# Mutating a nanobody against a Mycoplasmatota ABM domain-containing protein

The target is an ABM domain-containing protein from Mycoplasmatota, possibly a single domain of it: MIFAKATLYQVKEEKLKGFVDYMFILTKKTRMLSNNLSFEYGFNGKDIILFERWTSLQEYENHIKTQEYSKELSTLKKMSRGVVVLYSMDTLS

The starting nanobody, numbered sequentially rather than by an antibody scheme, is: QVQLVESGGGLVQVGGSLRLSCVVSGSYSSVSILGWYRQAPGKRREMVADITSGGITDYAGSVKGRFTISRDNAKKTSYLQMNNVKPEDTGVYYCRLEGSGVYWGQGTQVTVSS

Backbone model:
């Protein structure tokens, strides 16, 4: 089952430029992983929505538990006044 | 209303250089990604280079080391310096802006001749 997740980052106004720079780099790194099928972000007003697709939920969970990705998640959260999971699901087709 | 206007395209010899410019007009977010994409006949439009407002760049592997993207935020302009051009660089080059929306320029033709 392909795993799909979308996250809204309510980015702190003063951090937005740095957040976009960071996300730009993170996107390049993440798309290089064989288990990542897509990793895309876009503007939603001043906020950022990140869309992810992974080969399975297990591969996603293995990835987010790595020390390197844990740092990435912490950095994104620190730049945000809020983080909202819009959806998190196995896809049926 | 956001408009992008490319210039600097034309005929260039293999191994030569060309500089493309894209001027952005209208109201858009100061935090944005400017890019250059290209399309050869019968092929998909492909990314060539991107640059963030903070100056972080990315390049397609086929142009890395030969092309340089830059931007002047005060002039609302992005540049693509194309060095050591090859026949496979022939195509229509499009400027792209991503901010509160996605905007494209009209394209400028680059033709590499032997």
């Amino acid at each position: 089952m392909i795993f799909a997740k979308a996250t809204l980052y309510q980015v702190k106004e003063e951090k937005l430029k740095g957040f976009v720079d960071y996300m730009f780099i993170l996107t390049k790194k993440t798309r290089m992983l064989s288990n990542n099928l897509s990793f895309e972000y876009g503007f939603n007003g001043k906020d950022i929505i990140l869309f992810e697709r992974w080969t399975s939920l297990q591969e996603y969970e293995n990835h987010i538990k790595t020390q390197e990705y844990s740092k990435e998640l912490s950095t994104l959260k620190k730049m945000s006044r809020g983080v909202v999971v819009l959806y998190s699901m196995d896809t049926l087709s | 209303q956001v408009q992008l206007v490319e210039s600097g395209g034309g005929l260039v010899q293999v191994g030569g250089s060309l500089r493309l410019s894209c001027v952005v007009s209208g109201s858009y977010s100061s935090v944005s990604i400017l890019g250059w994409y290209r399309q050869a006949p019968g092929k998909r439009r492909e990314m060539v280079a991107d640059i963030t407002s903070g100056g972080i760049t990315d390049y397609a592997g086929s142009v890395k080391g030969r092309f340089t993207i830059s931007r002047d935020n005060a002039k609302k302009t992005s540049y693509l310096q194309m060095n050591n051009v090859k026949p496979e660089d022939t195509g229509v080059y499009y400027c792209r802006l991503e901010g509160s929306g996605v905007y494209w320029g009209q394209g400028t033709q680059v033709t590499v001749s032997s």

All structures and binding effects here are computed, so experiments might show something different.

## 1. Ile33 to Val and Ile56 to Thr

In the binder, Ile33 of CDR1 rests against target Val20, Phe24 and Tyr41, while Ile56 of CDR2 lies on target Asp21, Phe24 and Ile25. With both shortened, predicted binding drops steeply, and the model cannot place the nanobody reliably. Thinning the hydrophobic cover on Phe24 may be the cause, though the two effects cannot be separated.

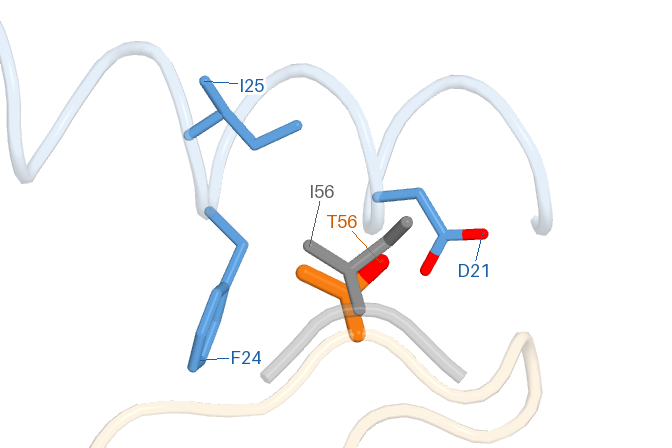
Ile56 to Thr beside target Asp21, Phe24 and Ile25, with the old side chain gray, the new one orange and target residues blue. Each close-up shows one of several predicted models, with close polar atoms joined by dashes; the discussion ignores those that don't recur across predictions.

## 2. Thr52 to Leu

Thr52, in CDR2, hydrogen-bonds to target Asp21 and leans on Phe24. Carrying Leu here, the binder is predicted to be far weaker than the running best, still the starting design. No dependable pose emerges. Leucine is bulkier and has no hydroxyl, so it probably crowds the site while depriving the carboxylate of a partner.

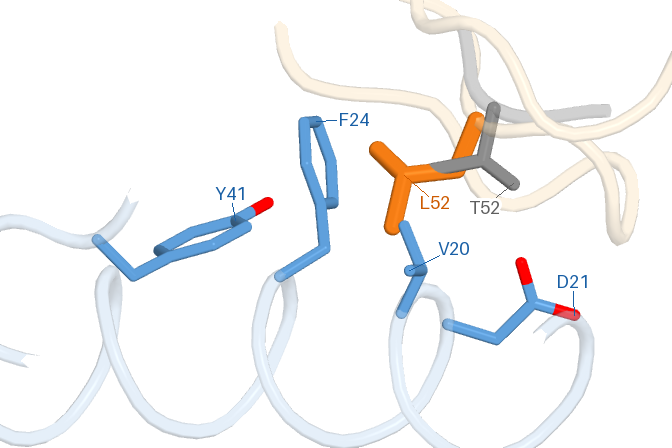
Thr52 to Leu, laid onto the earlier design's pose, with target Val20, Asp21, Phe24 and Tyr41.

## 3. Ile33 to Leu, Asp50 to Glu, Ile56 to Leu and Thr57 to Val

Both isoleucines and CDR2's Asp50 sit against target Phe24, while Thr57 only grazes Phe24 and Lys28. The computed consequence for complex formation is a large loss, leaving the binding mode uncertain. These conservative mutations reshape much of the surface around one aromatic ring, which may spoil the fit, but none can be blamed individually.

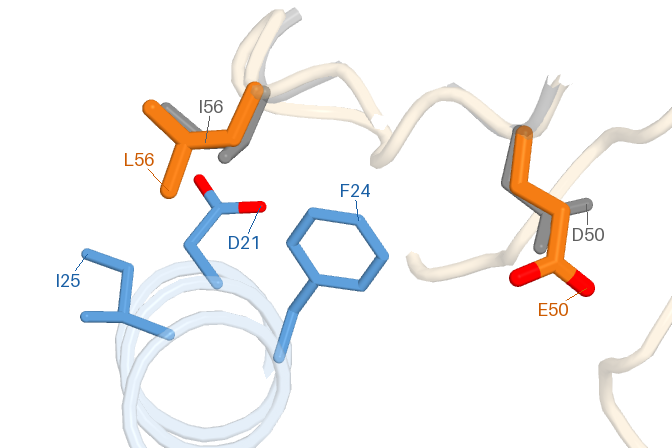
Ile56 to Leu and Asp50 to Glu, with target Asp21, Phe24 and Ile25.

## 4. Thr52 to Val, Ser53 to Thr, Gly54 to His and Thr57 to Ile

Along CDR2, Thr52 bonds to target Asp21, Ser53 meets Lys17, Gly54 skims both, and Thr57 is peripheral. For this variant, predicted affinity declines sharply, with no trustworthy placement on the target. Valine keeps threonine's shape but cannot make its hydrogen bond. That is one plausible cause, and a ring in place of glycine is another.

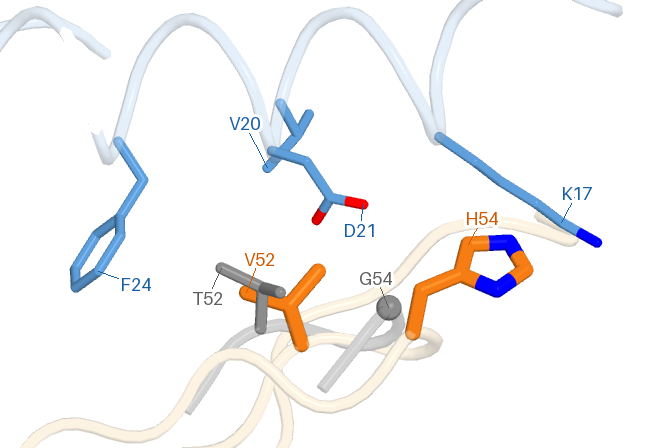
Thr52 to Val and Gly54 to His, with target Lys17, Val20, Asp21 and Phe24.

## 5. Val31 to Ile, Thr52 to Leu, Gly54 to Ala and Asp58 to Trp

CDR1's Val31 nestles among target Leu16, Lys17, Val20 and Phe43. In CDR2, Thr52 and Gly54 face target Asp21, and Asp58 touches Phe24 and forms a salt bridge with Lys28. The model's verdict is a heavy loss, again without a settled pose. Thr52 to Leu is damaging alone, so we learn little about its companions.

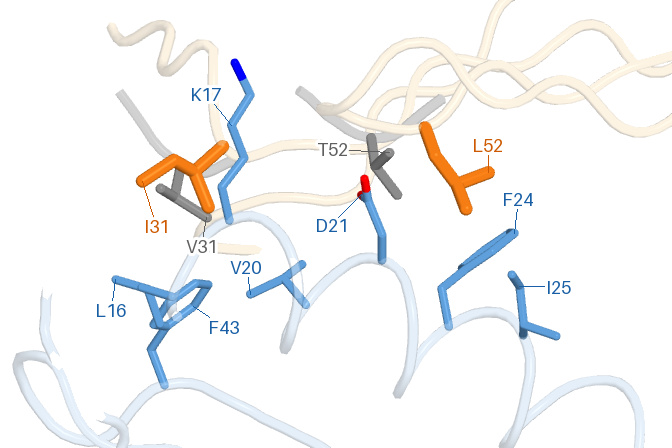
Val31 to Ile and Thr52 to Leu, with target Leu16, Lys17, Val20, Asp21, Phe24, Ile25 and Phe43.

## 6. Ile56 to Val and Asp58 to Trp

Ile56 covers target Asp21, Phe24 and Ile25, and Asp58 pairs with Lys28. Given these two mutations, predicted binding rises, and the variant becomes the running best.

Val56 keeps the same partners, while Trp58 spreads across target Phe24, Ile25, Lys28 and Met32. The binder's Asp50 takes over the salt bridge to Lys28, and Thr52 settles closer against Asp21. Meanwhile Ile33 slips off target Val20 and Tyr41, and CDR3's Glu98 off Phe43. The indole probably helps by burying a greasy stretch of helix, although the valine may contribute too.

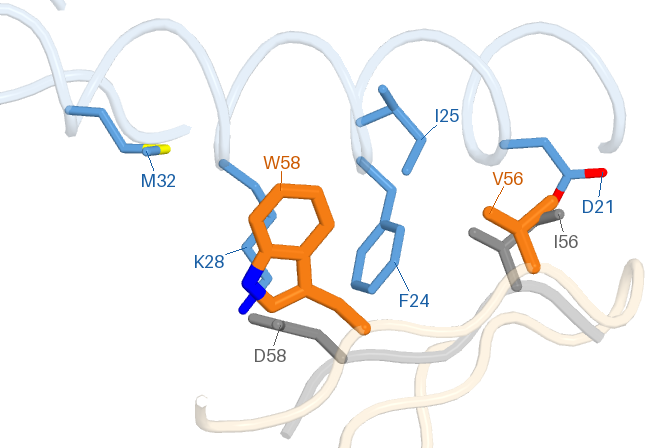
Asp58 to Trp and Ile56 to Val, with target Asp21, Phe24, Ile25, Lys28 and Met32.

## 7. Ser53 to Thr

In the running best, Ser53 only brushes target Lys17. With Thr here, the nanobody is expected to bind more strongly, and the mutation is carried forward. Thr53 now rests firmly against Lys17. Its added methyl probably meets the lysine's aliphatic stem at little cost in bulk, a benefit that is hidden among the other mutations of variant 4.

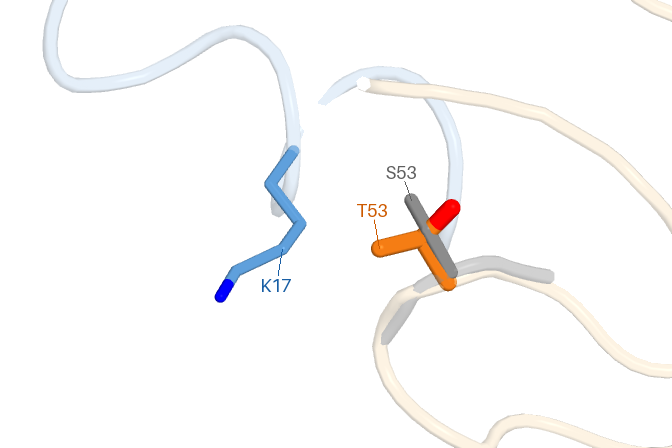
Ser53 to Thr beside target Lys17.

## 8. Gly54 to Gln and Thr57 to Met

Gly54 makes glancing contact with target Lys17 and Asp21, as Thr57 does with Phe24 and Ile25. The predicted effect on complex formation is a large loss. Gln54 lies against Lys17 and hydrogen-bonds to Asp21, but Thr53 comes off Lys17, and Met57 stays marginal. The glutamine may disturb the CDR2 turn by more than its new bond repays, though it is not tested alone.

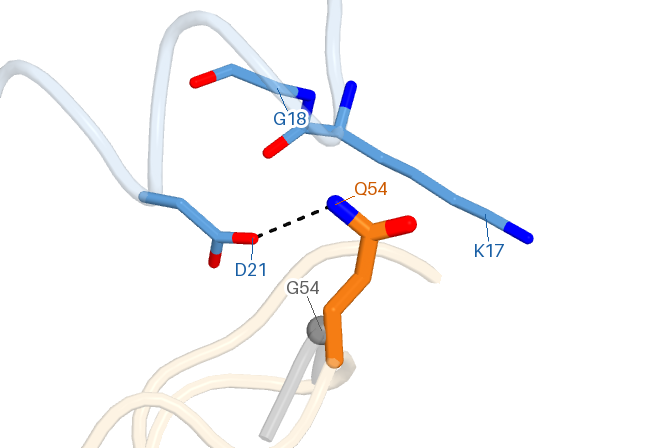
Gly54 to Gln, with target Lys17, Gly18 and Asp21.

## 9. Asp50 to Thr, Thr52 to Ile, Trp58 to His and Ser100 to Thr

Asp50 pairs with target Lys28, Thr52 bonds to Asp21, and Trp58 covers the helix from Phe24 to Met32. CDR3's Ser100 hardly reaches target Phe43. Computed affinity falls steeply for this variant, and no convincing complex forms in the model. Removing the salt bridge, the hydrogen bond and the broad indole together probably leaves too little to anchor CDR2.

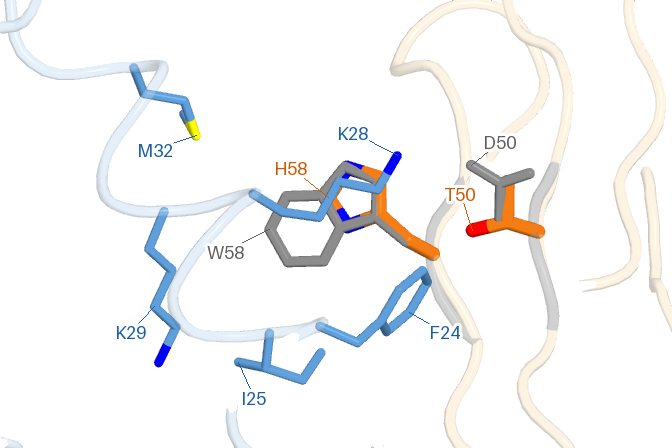
Trp58 to His and Asp50 to Thr, laid onto the earlier design's pose, with target Phe24, Ile25, Lys28, Lys29 and Met32.

## 10. Gly54 to Ser and Val56 to Ser

Gly54 sits lightly by target Lys17 and Asp21, and Val56 presses on Asp21, Phe24 and Ile25. The prediction comes out strongly against the pair. Ser54 meets Lys17 and hydrogen-bonds to Asp21, but Ser56 leaves Ile25 and scarcely reaches its other partners. The binder's Thr52 and Thr53 also loosen from Asp21 and Lys17, respectively. A new hydrogen bond seems a poor trade for this much packing.

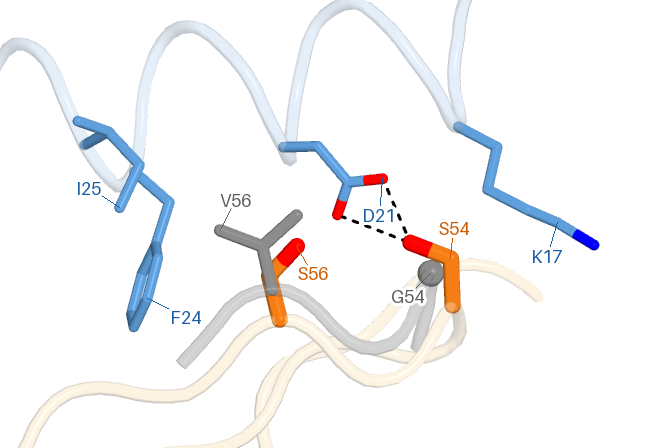
Val56 to Ser and Gly54 to Ser, with target Lys17, Asp21, Phe24 and Ile25.

## 11. Tyr28 to Phe, Asp50 to Glu, Glu98 to Lys and Ser100 to Tyr

The binder's Tyr28, in CDR1, has no consistent target contact, whereas Asp50 touches target Phe24 and pairs with Lys28. Glu98 and Ser100 just graze target Tyr41 and Phe43, respectively. Predicted binding increases, and all four mutations enter the running best.

Tyr100 now lies against target Phe43, and Ile33 regains Val20. Glu50 preserves the aspartate's contacts, while Phe28 and Lys98 remain as detached as their predecessors. The new aromatic pairing is an appealing explanation, but no variant isolates it.

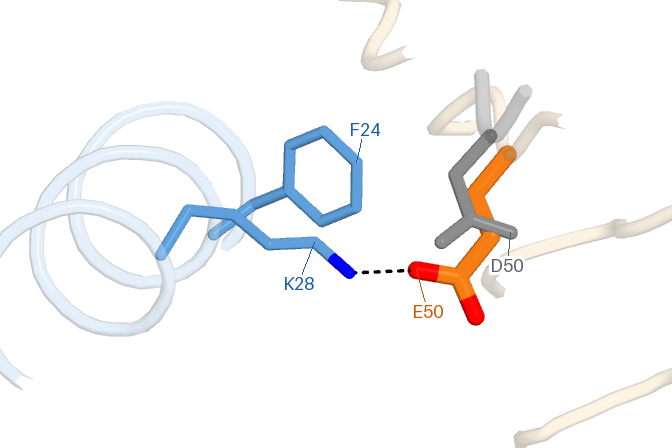
Asp50 to Glu, with target Phe24 and Lys28.

## 12. Gly54 to Arg and Trp58 to Tyr

Gly54 is just within reach of target Lys17 and Asp21, and Trp58 lies across Phe24, Ile25 and Lys28. This variant is predicted to be a much weaker binder than the running best. Arg54 contacts Lys17 and makes a salt bridge with Asp21, while Tyr58 keeps Phe24 and Lys28 but misses Ile25. The smaller ring, the loss of glycine, or both may outweigh the new charge pair.

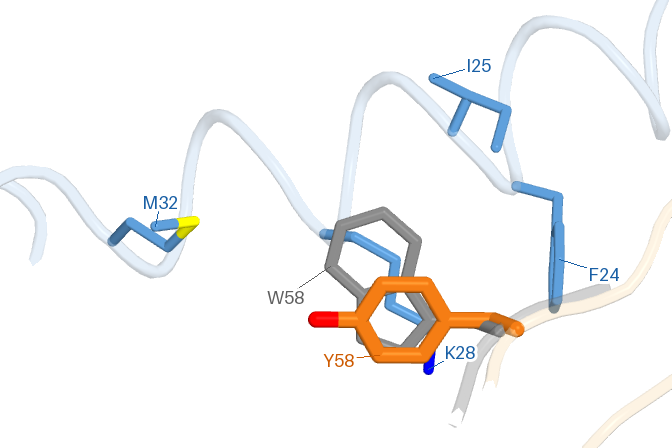
Trp58 to Tyr, with target Phe24, Ile25, Lys28 and Met32.

## 13. Thr53 to Leu

Thr53 leans on target Lys17. The modelled consequence of putting Leu here is a plain loss in binding. Leu53 still meets Lys17, so the contacts do not explain it. Since threonine outperforms both serine and leucine, the position may suit a compact, beta-branched side chain.

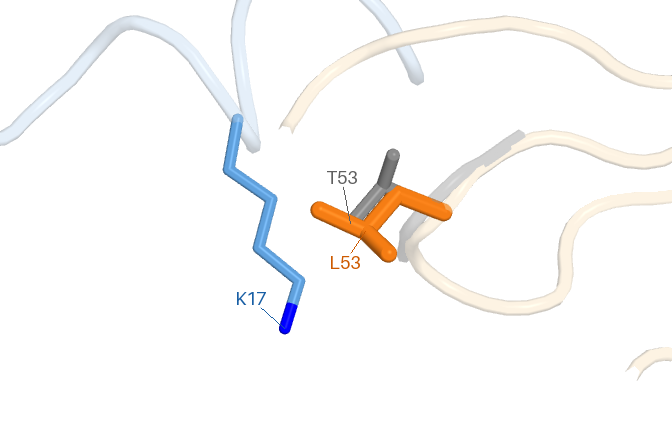
Thr53 to Leu beside target Lys17.

## 14. Gly54 to Phe

Here Gly54, with its faint contacts to target Lys17 and Asp21, is mutated alone. Predicted affinity declines drastically, and the nanobody's position becomes uncertain. A phenyl ring may be too large here, or the turn may need a backbone conformation that only glycine adopts easily.

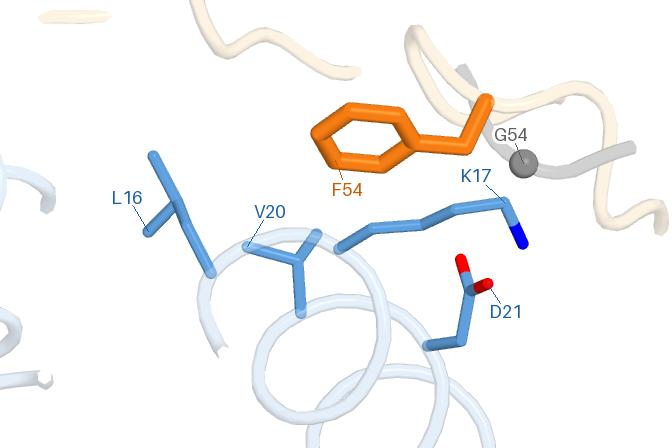
Gly54 to Phe, with target Leu16, Lys17, Val20 and Asp21.

## 15. Gly54 to Asp

The same glycine, lying by target Lys17 and Asp21, now becomes a small acid. The computed verdict is a large loss, with no reliable docking. Repulsion from Asp21 could contribute, but neutral and positive replacements also appear only in poorer variants, which points to space or backbone geometry.

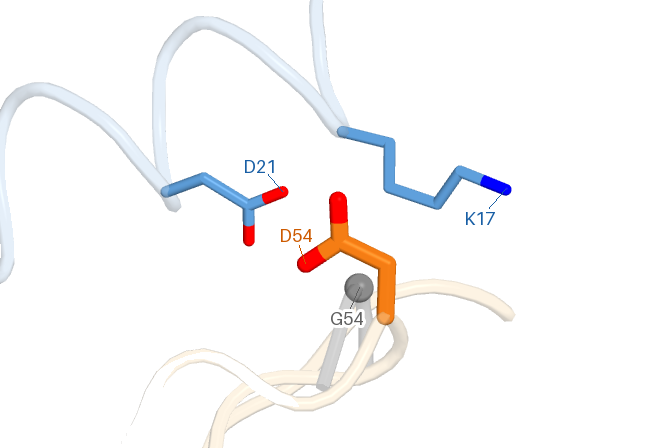
Gly54 to Asp, laid onto the earlier design's pose, with target Lys17 and Asp21.

## 16. Gly54 to Tyr

Tyrosine brings a ring and a hydroxyl to the spot where Gly54 skims target Lys17 and Asp21. Predicted binding drops a long way, and the pose is unresolved. The hydroxyl offers no rescue, consistent with the side chain itself being the problem.

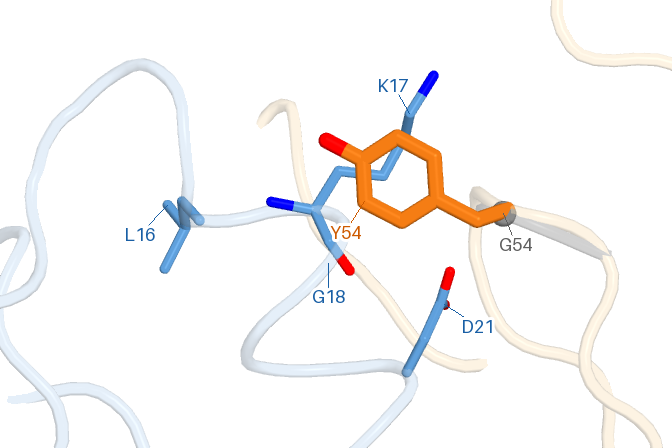
Gly54 to Tyr, laid onto the earlier design's pose, with target Leu16, Lys17, Gly18 and Asp21.

## 17. Ser29 to Asn, Val31 to Phe, Trp58 to Asn and Tyr100 to Asn

Target Phe43 is grazed by CDR1's Ser29 and held by Val31 and Tyr100. Val31 also meets target Leu16, Lys17 and Val20, while Trp58 covers Phe24, Ile25 and Lys28. With these mutations, the binder is expected to be far weaker than the running best, and it finds no credible pose. Two contacting rings are gone and Phe31 may overfill its niche, so several causes are possible.

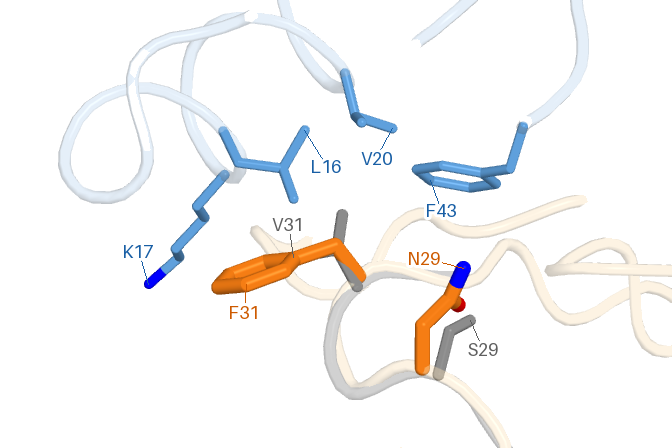
Val31 to Phe and Ser29 to Asn, with target Leu16, Lys17, Val20 and Phe43.

## 18. Ser29 to Leu

Ser29 sits at the rim, only just touching target Phe43. Leucine makes essentially no difference to predicted complex formation, and the running best stands. Leu29 does settle on Phe43, and Tyr100 picks up target Gly45. Perhaps these edge contacts are too exposed to add much.

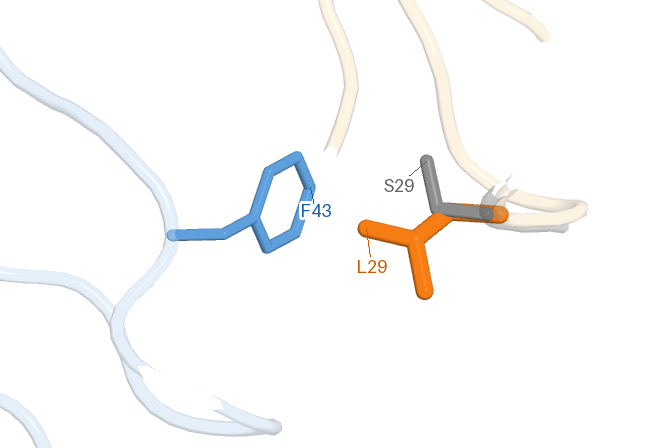
Ser29 to Leu beside target Phe43.

## What this target wants

The best design overall is variant 11: QVQLVESGGGLVQVGGSLRLSCVVSGSFSSVSILGWYRQAPGKRREMVAEITTGGVTWYAGSVKGRFTISRDNAKKTSYLQMNNVKPEDTGVYYCRLKGYGVYWGQGTQVTVSS

It carries Tyr28 to Phe, Asp50 to Glu, Ser53 to Thr, Ile56 to Val, Asp58 to Trp, Glu98 to Lys and Ser100 to Tyr. It is predicted to bind far better than the start, although its modelled interface is only moderately certain.

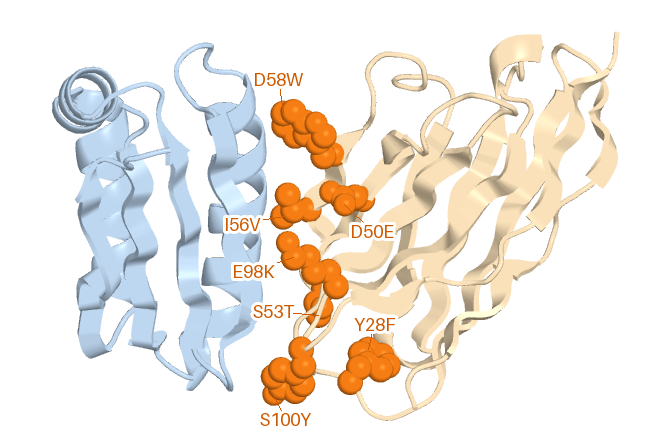
The whole final complex, with the target pale blue, the binder pale orange and side chains that differ from the start as orange spheres.

The predictions favor a binder that covers the target's helical face from Leu16 to Lys28, centered on Phe24, and reaches the strand at Phe43. CDR2 carries most of this. It does best with Thr52 bonded to target Asp21, a compact Thr53 against Lys17, a branched hydrophobe such as Val56 on Phe24 and Ile25, a broad Trp58 along the helix, and an acid at binder position 50 facing Lys28. Val31 and Ile33 add aliphatic cover around target Val20, and Tyr100 supplies a ring against Phe43, though these three are never varied alone.

The predictions argue against replacing the binder's Gly54, even when the newcomer bonds to target Asp21, and against removing the hydroxyl at 52 or putting leucine at 53. Polar residues at 56 and smaller replacements for Trp58 also fare badly, albeit always alongside other mutations. Extra contacts count for little at the rim, and seem not to pay if they disturb the fit of CDR2.